# Fitting an antibody to a surface of acids and nonpolar strands

How does a binder cover a nonpolar patch while also satisfying the carboxylates beside it? Burying the first is favorable, but stripping water from the second has a cost. That was the problem posed by this site on a putative signal transducing protein from an uncultured Draconibacterium species. No antibody here was made or assayed; structures and binding effects alike were computed.

The target: MNRLVKLVSFDSVMDIKFNLLKDMLDEAGIAYISNNENMRAVKPALSMMPSNLLIDVLVYEENLDEALTILKSID

The starting antibody Fv: VH: EVQLVESGGDLVKPGGSLKLSCAASGFTVSRYYMSWVRQTPDKRLEWVATITGRGGKTYYPDSVKGRFTISRDNAKNTLYLQMSSLKSEDSAMYYCAREGRTASGPLDYWGQGTLVTVSA VL: DIVMTQSPSSLTVTAGEKVTMSCTSSQSLLDEEYGYTFLTWYQQKPGQPPKVLIYWASTRFSGVPDRFTGSGSGTDFTLTISSVQAEDLAVYYCQNTFDRPWTFGGGTKLELK

Backbone model:
């Protein structure tokens, strides 16, 4: 099963690590979902939502180990 | 412009082998999940192989596992499907397709297909 | 394997009419933790490869006209074309993208009078 799992969360589309992570996942060919990204970036009225609404980066479980290695390289 | 061009389809006898090619342009093949999907004469669609991006893991349904091998040549930006022990039920139009970046997303670009006929 | 069943197998309609077609899966395609429904719709015009219309059950792919609407979130899915046009002549396929193997439905053929 290609279950979705959370890799990491961010609280801003402007976060340098968030944007670098997306670039590195793209380079590695790792499919992902940026959950809630469009709600925060494209619809400004939604930026008034509770501050605990995070941008979750979701990957397939089968890619989690590789994605975690990439994430650690950014930290 | 994204393009996928399949080739290598042919008439083969049962038990035979054939290698299909898919030349990609407008994107780097190794940065995407790439798949083969076949369409049988009755117009049914069946997924037959996937190769992942950089890691190169491969996946197959039971119907072809052990007989088909998906691979790629990064220098040529080309995807392959090596088929062996061919059966009449393998007769189909074989499409090369690219998976979009979004997880559980669609096969967003398809080639025009190459025809494989397995007949005595 | 998840079995995908489409109905009807064919439809004949007049241009401008609303068309609805059905797809059912033998198992839920909903990821309950994150709420995504992993069903994809494709359009295949005569002599062409399939093209994606809708993914995640209801999200239109880029460039797809808004007359195409997908709905459903469990095992019962619908593709609706609000006002059929001549270029919509095609076979429509649903696909399970929830679990391997990525199985397809048998298709619904749309014809115009």

Numbering runs sequentially along each chain. Antibody residues are labeled heavy or light, and all others belong to the target. Its strands presented L4, I33, L58 and Y60, and its helices carried the acids D26, E27, E62 and E66.

## 1. Light F38H

Light F38, in CDR-L1, rested against target L4. With histidine there, predicted binding was about the same, and the starting design remained the running best. The histidine packed and hydrogen-bonded with Y60, but heavy-chain hydrogen bonds to E62 disappeared, so gains and losses may have canceled.

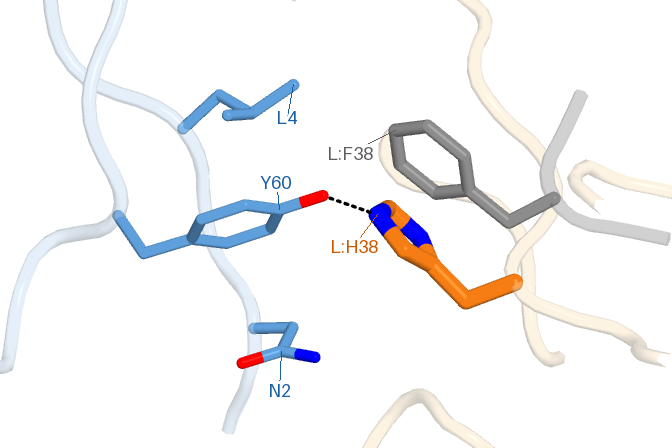
Light F38H with target N2, L4 and Y60; the old side chain is gray, the new one orange and the target's residues blue. Here and below, any dashes link polar atoms that lie close in one sampled model; only those that persist from model to model count as bonds in the text.

## 2. Heavy S30T + K57R + G100K

Heavy S30 and G100 had no lasting contact with the target, while heavy K57, in CDR-H2, hydrogen-bonded to the backbone of E62. This mutant came out ahead in the prediction and became the running best. Heavy R57 bonded to N63, heavy T30 grazed E27 through G29, and heavy K100 found no steady partner. Extra positive charge may have suited the acidic surface, but no single mutation could be credited.

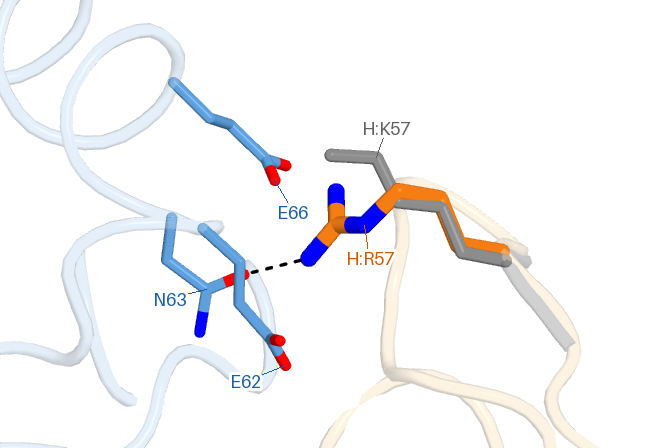
Heavy K57R with target E62, N63 and E66.

## 3. Heavy G53E + T102M + S104M

Heavy G53 brushed target A28 and G29. In CDR-H3, heavy T102 brushed Y32 and I33, and heavy S104 hydrogen-bonded to N2 and Y60. Predicted binding was weaker. Both methionines found packing, but heavy E53 sat near the like charge of E66, and heavy R54 lost its hold on A28. Repulsion and lost hydrogen bonds may have outweighed the added nonpolar contact.

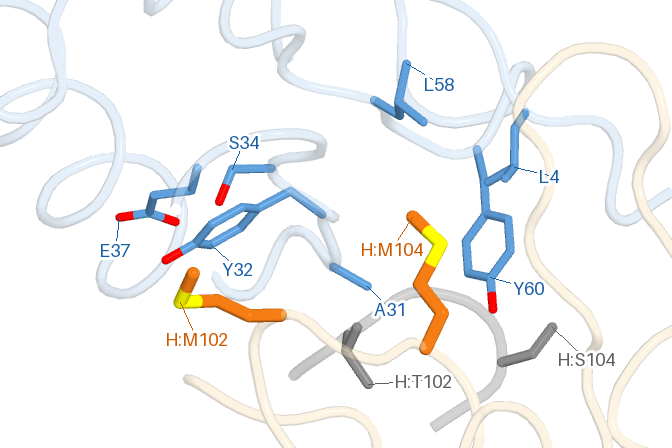
Heavy S104M + T102M with target L4, A31, Y32, S34, E37, L58 and Y60.

## 4. Heavy A103P

By now heavy A103, in CDR-H3, only skimmed target Y32 and Y60. Proline was predicted to improve binding and was carried forward. Its ring nestled against L4, A31, Y32, I33 and Y60, and heavy R101 gained packing on G29. Proline probably filled this nonpolar spot while restricting the loop's backbone.

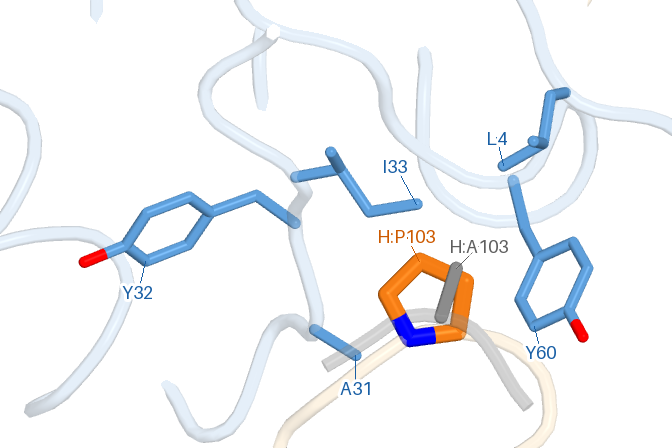
Heavy A103P with target L4, A31, Y32, I33 and Y60.

## 5. Heavy P103A + S104N

Heavy P103 occupied that spot, and heavy S104 made a backbone hydrogen bond to Y60. The pair came out behind in the prediction. Asparagine kept that bond, but alanine no longer packed on L4 or A31, and heavy R57 lost a salt bridge to E66. Given the previous mutant, removing proline was the likelier cause.

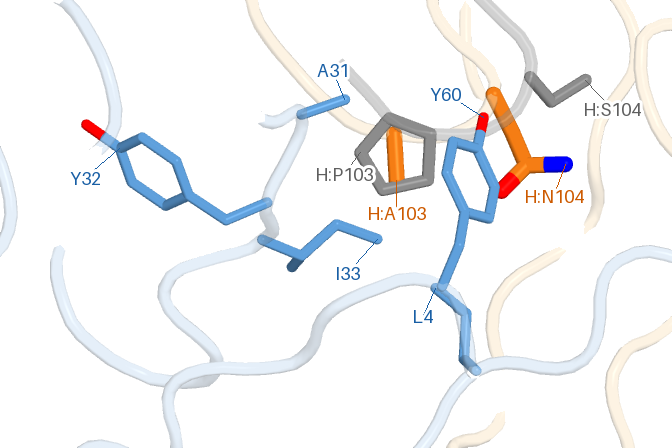
Heavy P103A + S104N with target L4, A31, Y32, I33 and Y60.

## 6. Heavy Y33R

Heavy Y33, in CDR-H1, hydrogen-bonded to target E62 and N63. Predicted binding was far weaker with arginine. The complex could not be modeled with confidence, leaving no contacts to explain the loss. A nearby acid was evidently no guarantee that a positive charge would fit.

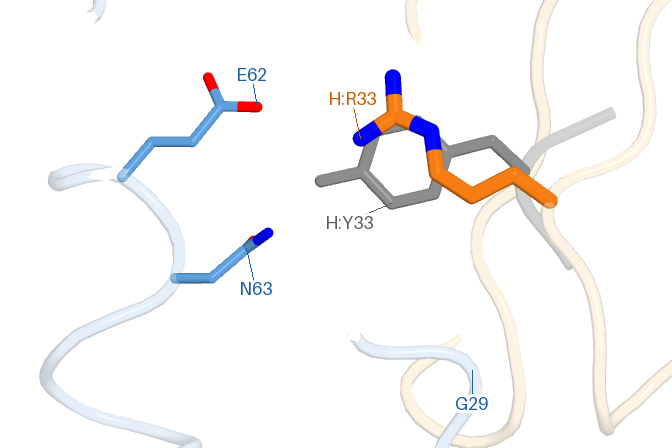
Heavy Y33R with target G29, E62 and N63.

## 7. Light Y34V

Light Y34, in CDR-L1, lay across target L4 and L58. Valine was predicted to impair binding. It touched L4 and I33 but not L58, and neighboring light Y36 lost both its packing on L4 and its hydrogen bond to N35. The larger ring probably spanned the strands and helped position its neighbor.

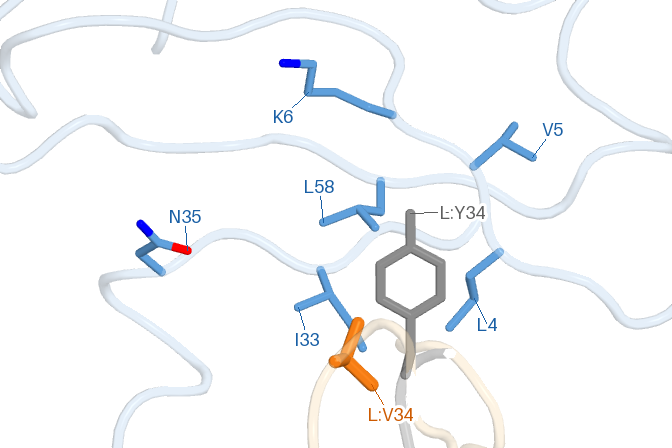
Light Y34V with target L4, V5, K6, I33, N35 and L58.

## 8. Heavy Y33G + G55E

Heavy Y33 still bonded to E62 and N63, while heavy G55, in CDR-H2, just reached E66. Predicted binding was stronger, making this the running best. Glycine gave up the tyrosine's bonds, heavy E55 packed against E66 despite their like charges, and light D31 gained contact with L4. These contacts did not readily explain the gain, and neither mutation was tried alone.

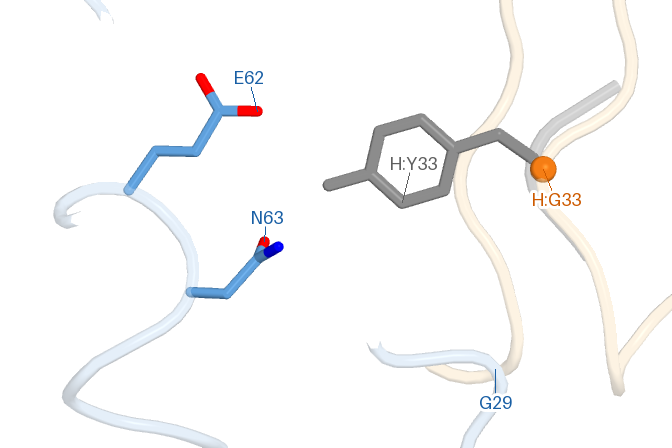
Heavy Y33G with target G29, E62 and N63.

## 9. Heavy R31D

Heavy R31, in CDR-H1, packed against target E27 and formed a salt bridge with it. The charge reversal fell far behind in the prediction. Aspartate still touched E27, but the bridge was gone. Setting one carboxylate against another probably cost more than new backbone bonds from heavy R54 and R101 could repay.

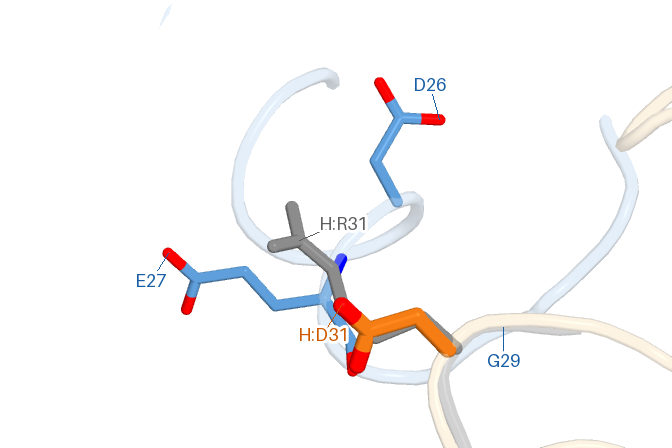
Heavy R31D with target D26, E27 and G29.

## 10. Heavy R31I + light D99W + light R100M

Heavy R31 paired with target E27. In CDR-L3, light D99 grazed M1 and N2, and light R100 formed a salt bridge with E62. These mutations were predicted to impair binding severely. No reliable arrangement of the complex emerged. Losing both arginines was a plausible cause, although the bulky tryptophan could also have contributed.

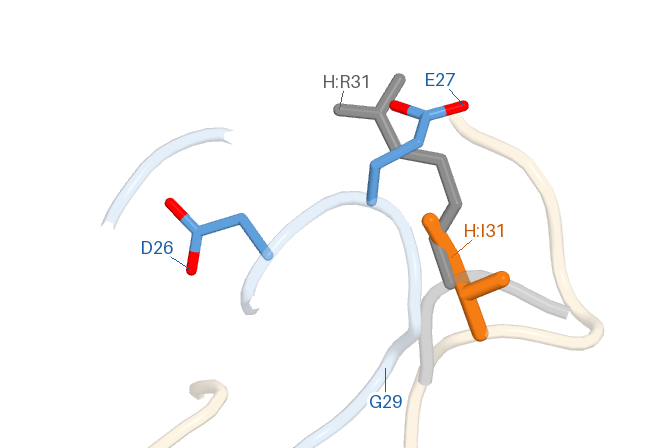
Heavy R31I with target D26, E27 and G29.

## 11. Heavy Y32Q

Heavy Y32, in CDR-H1, made only glancing contact with target G29. With glutamine, predicted binding was weaker. The same faint contact remained, so the interface offered no explanation. Perhaps the ring supported the antibody's own loops.

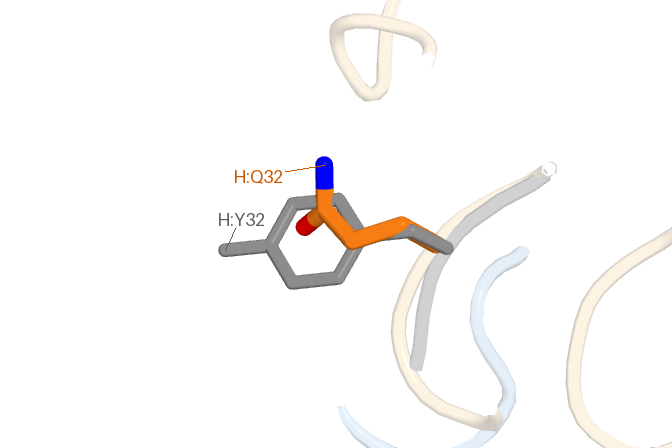
Heavy Y32Q, with no target residue close enough to be drawn.

## 12. Heavy R101K + P103V

In CDR-H3, heavy R101 packed on target D26 and G29 and formed a salt bridge with D26, while heavy P103 sat against the strands. This mutant came out far behind in the prediction. Lysine still touched D26 and bonded to its backbone, but lost the bridge and G29. Valine kept proline's partners, so any cost there may have involved loop shape.

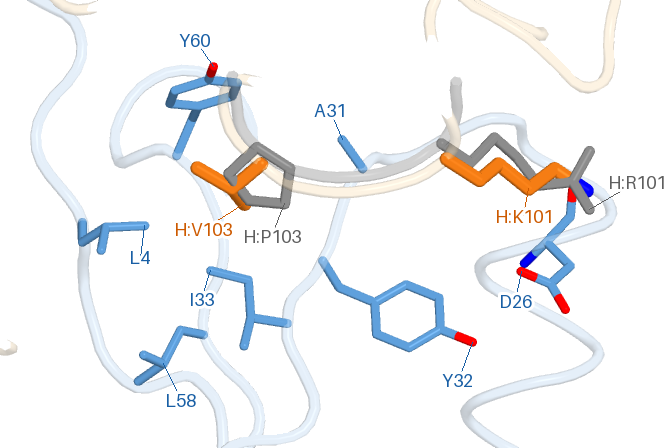
Heavy P103V + R101K with target L4, D26, A31, Y32, I33, L58 and Y60.

## 13. Heavy P103L

Heavy P103 contacted target L4, A31, Y32, I33 and Y60. Leucine was predicted to impair binding. It reached L58 and V59 but left A31. Together with the alanine and valine mutants, this suggested that proline's compact, constrained ring mattered more than nonpolar bulk.

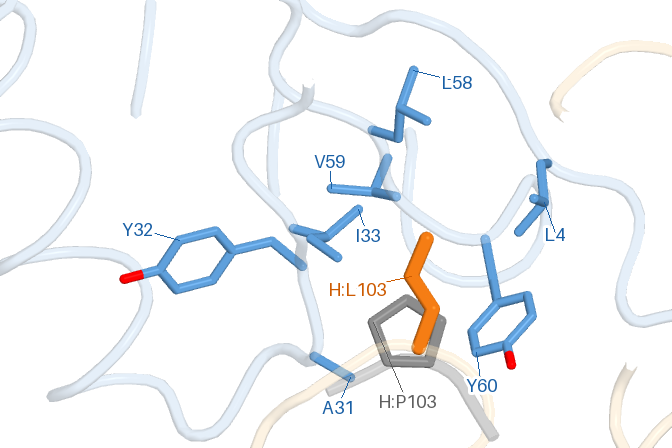
Heavy P103L with target L4, A31, Y32, I33, L58, V59 and Y60.

## 14. Heavy R101K

Here only heavy R101, the partner of D26 and G29, was replaced. Predicted binding was weaker. Lysine retained a salt bridge to D26 but lost G29, suggesting that arginine's broad guanidinium group supplied fit as well as charge. The drop was smaller than in mutant 12, implying that valine had added to that loss.

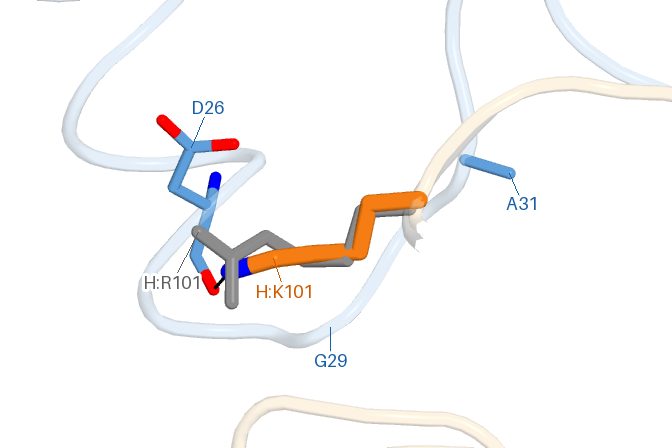
Heavy R101K with target D26, G29 and A31.

## 15. Light F98G

Light F98, in CDR-L3, leaned on target M1. Removing its side chain left predicted binding essentially unchanged, and the running best stood. Glycine made no lasting contact, so packing on this possibly mobile chain end seemed to be worth little.

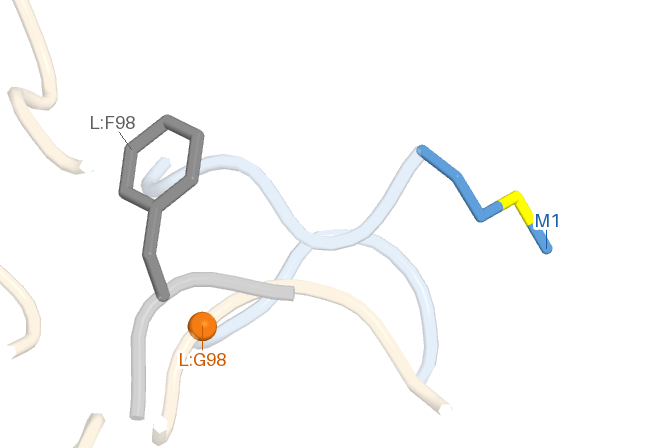
Light F98G with target M1.

## 16. Light F38G + D99G

Light F38 packed on target L4, and light D99 lightly touched M1 and N2. Predicted binding was much weaker. Neither glycine kept a steady contact. Since histidine had been tolerated at light 38, a ring may have been needed there, though a looser CDR-L3 could also have been responsible.

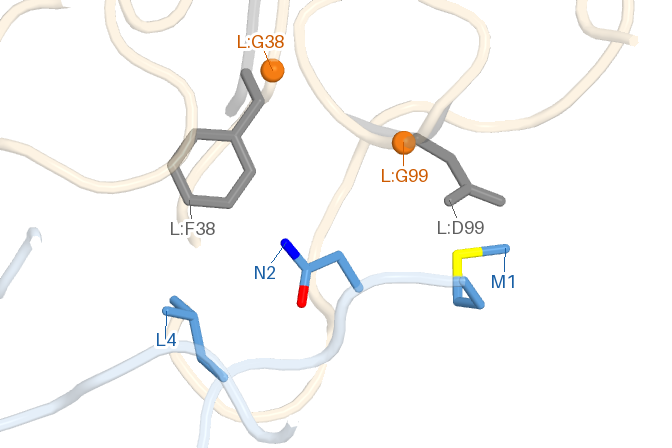
Light D99G + F38G with target M1, N2 and L4.

## What this target wants from a binder

The best design overall was mutant 8, carrying heavy S30T + Y33G + G55E + K57R + G100K + A103P. It came out far ahead of the start in the prediction, with moderate confidence in its modeled interface.

Its sequence: VH: EVQLVESGGDLVKPGGSLKLSCAASGFTVTRYGMSWVRQTPDKRLEWVATITGREGRTYYPDSVKGRFTISRDNAKNTLYLQMSSLKSEDSAMYYCAREKRTPSGPLDYWGQGTLVTVSA VL: DIVMTQSPSSLTVTAGEKVTMSCTSSQSLLDEEYGYTFLTWYQQKPGQPPKVLIYWASTRFSGVPDRFTGSGSGTDFTLTISSVQAEDLAVYYCQNTFDRPWTFGGGTKLELK

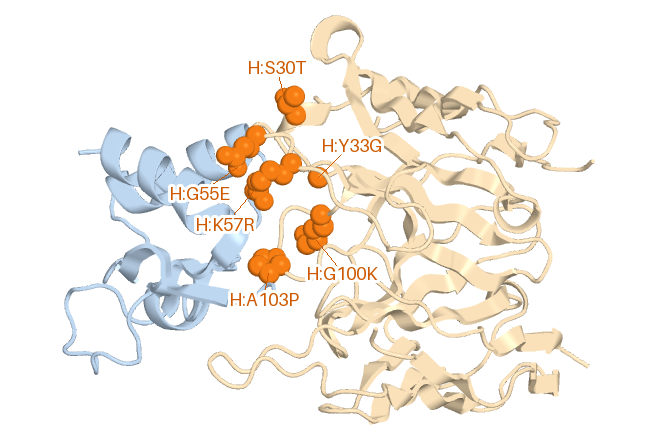
The whole final complex, with the target pale blue, the antibody pale orange and side chains that differ from the start as orange spheres.

The predictions favored arginines facing particular acids: heavy R31 at E27, heavy R101 at D26 and, less directly tested, light R100 at E62. Over the strands they favored proline at heavy 103, tyrosine at light 34 and probably a ring at light 38. Light Y36 and W56 on I33, heavy R54 on A28, heavy R57 at N63 and heavy S104 at Y60 also helped form the modeled interface, while light F98 appeared dispensable.

They disfavored an acid at heavy 31, lysine at heavy 101, arginine at heavy 33, glutamine at heavy 32, and trading the proline or the light 34 ring for an ordinary aliphatic side chain. Overall, the predictions favored a close fit on the nonpolar strands, flanked by precisely placed arginines, over simply adding charge or bulk.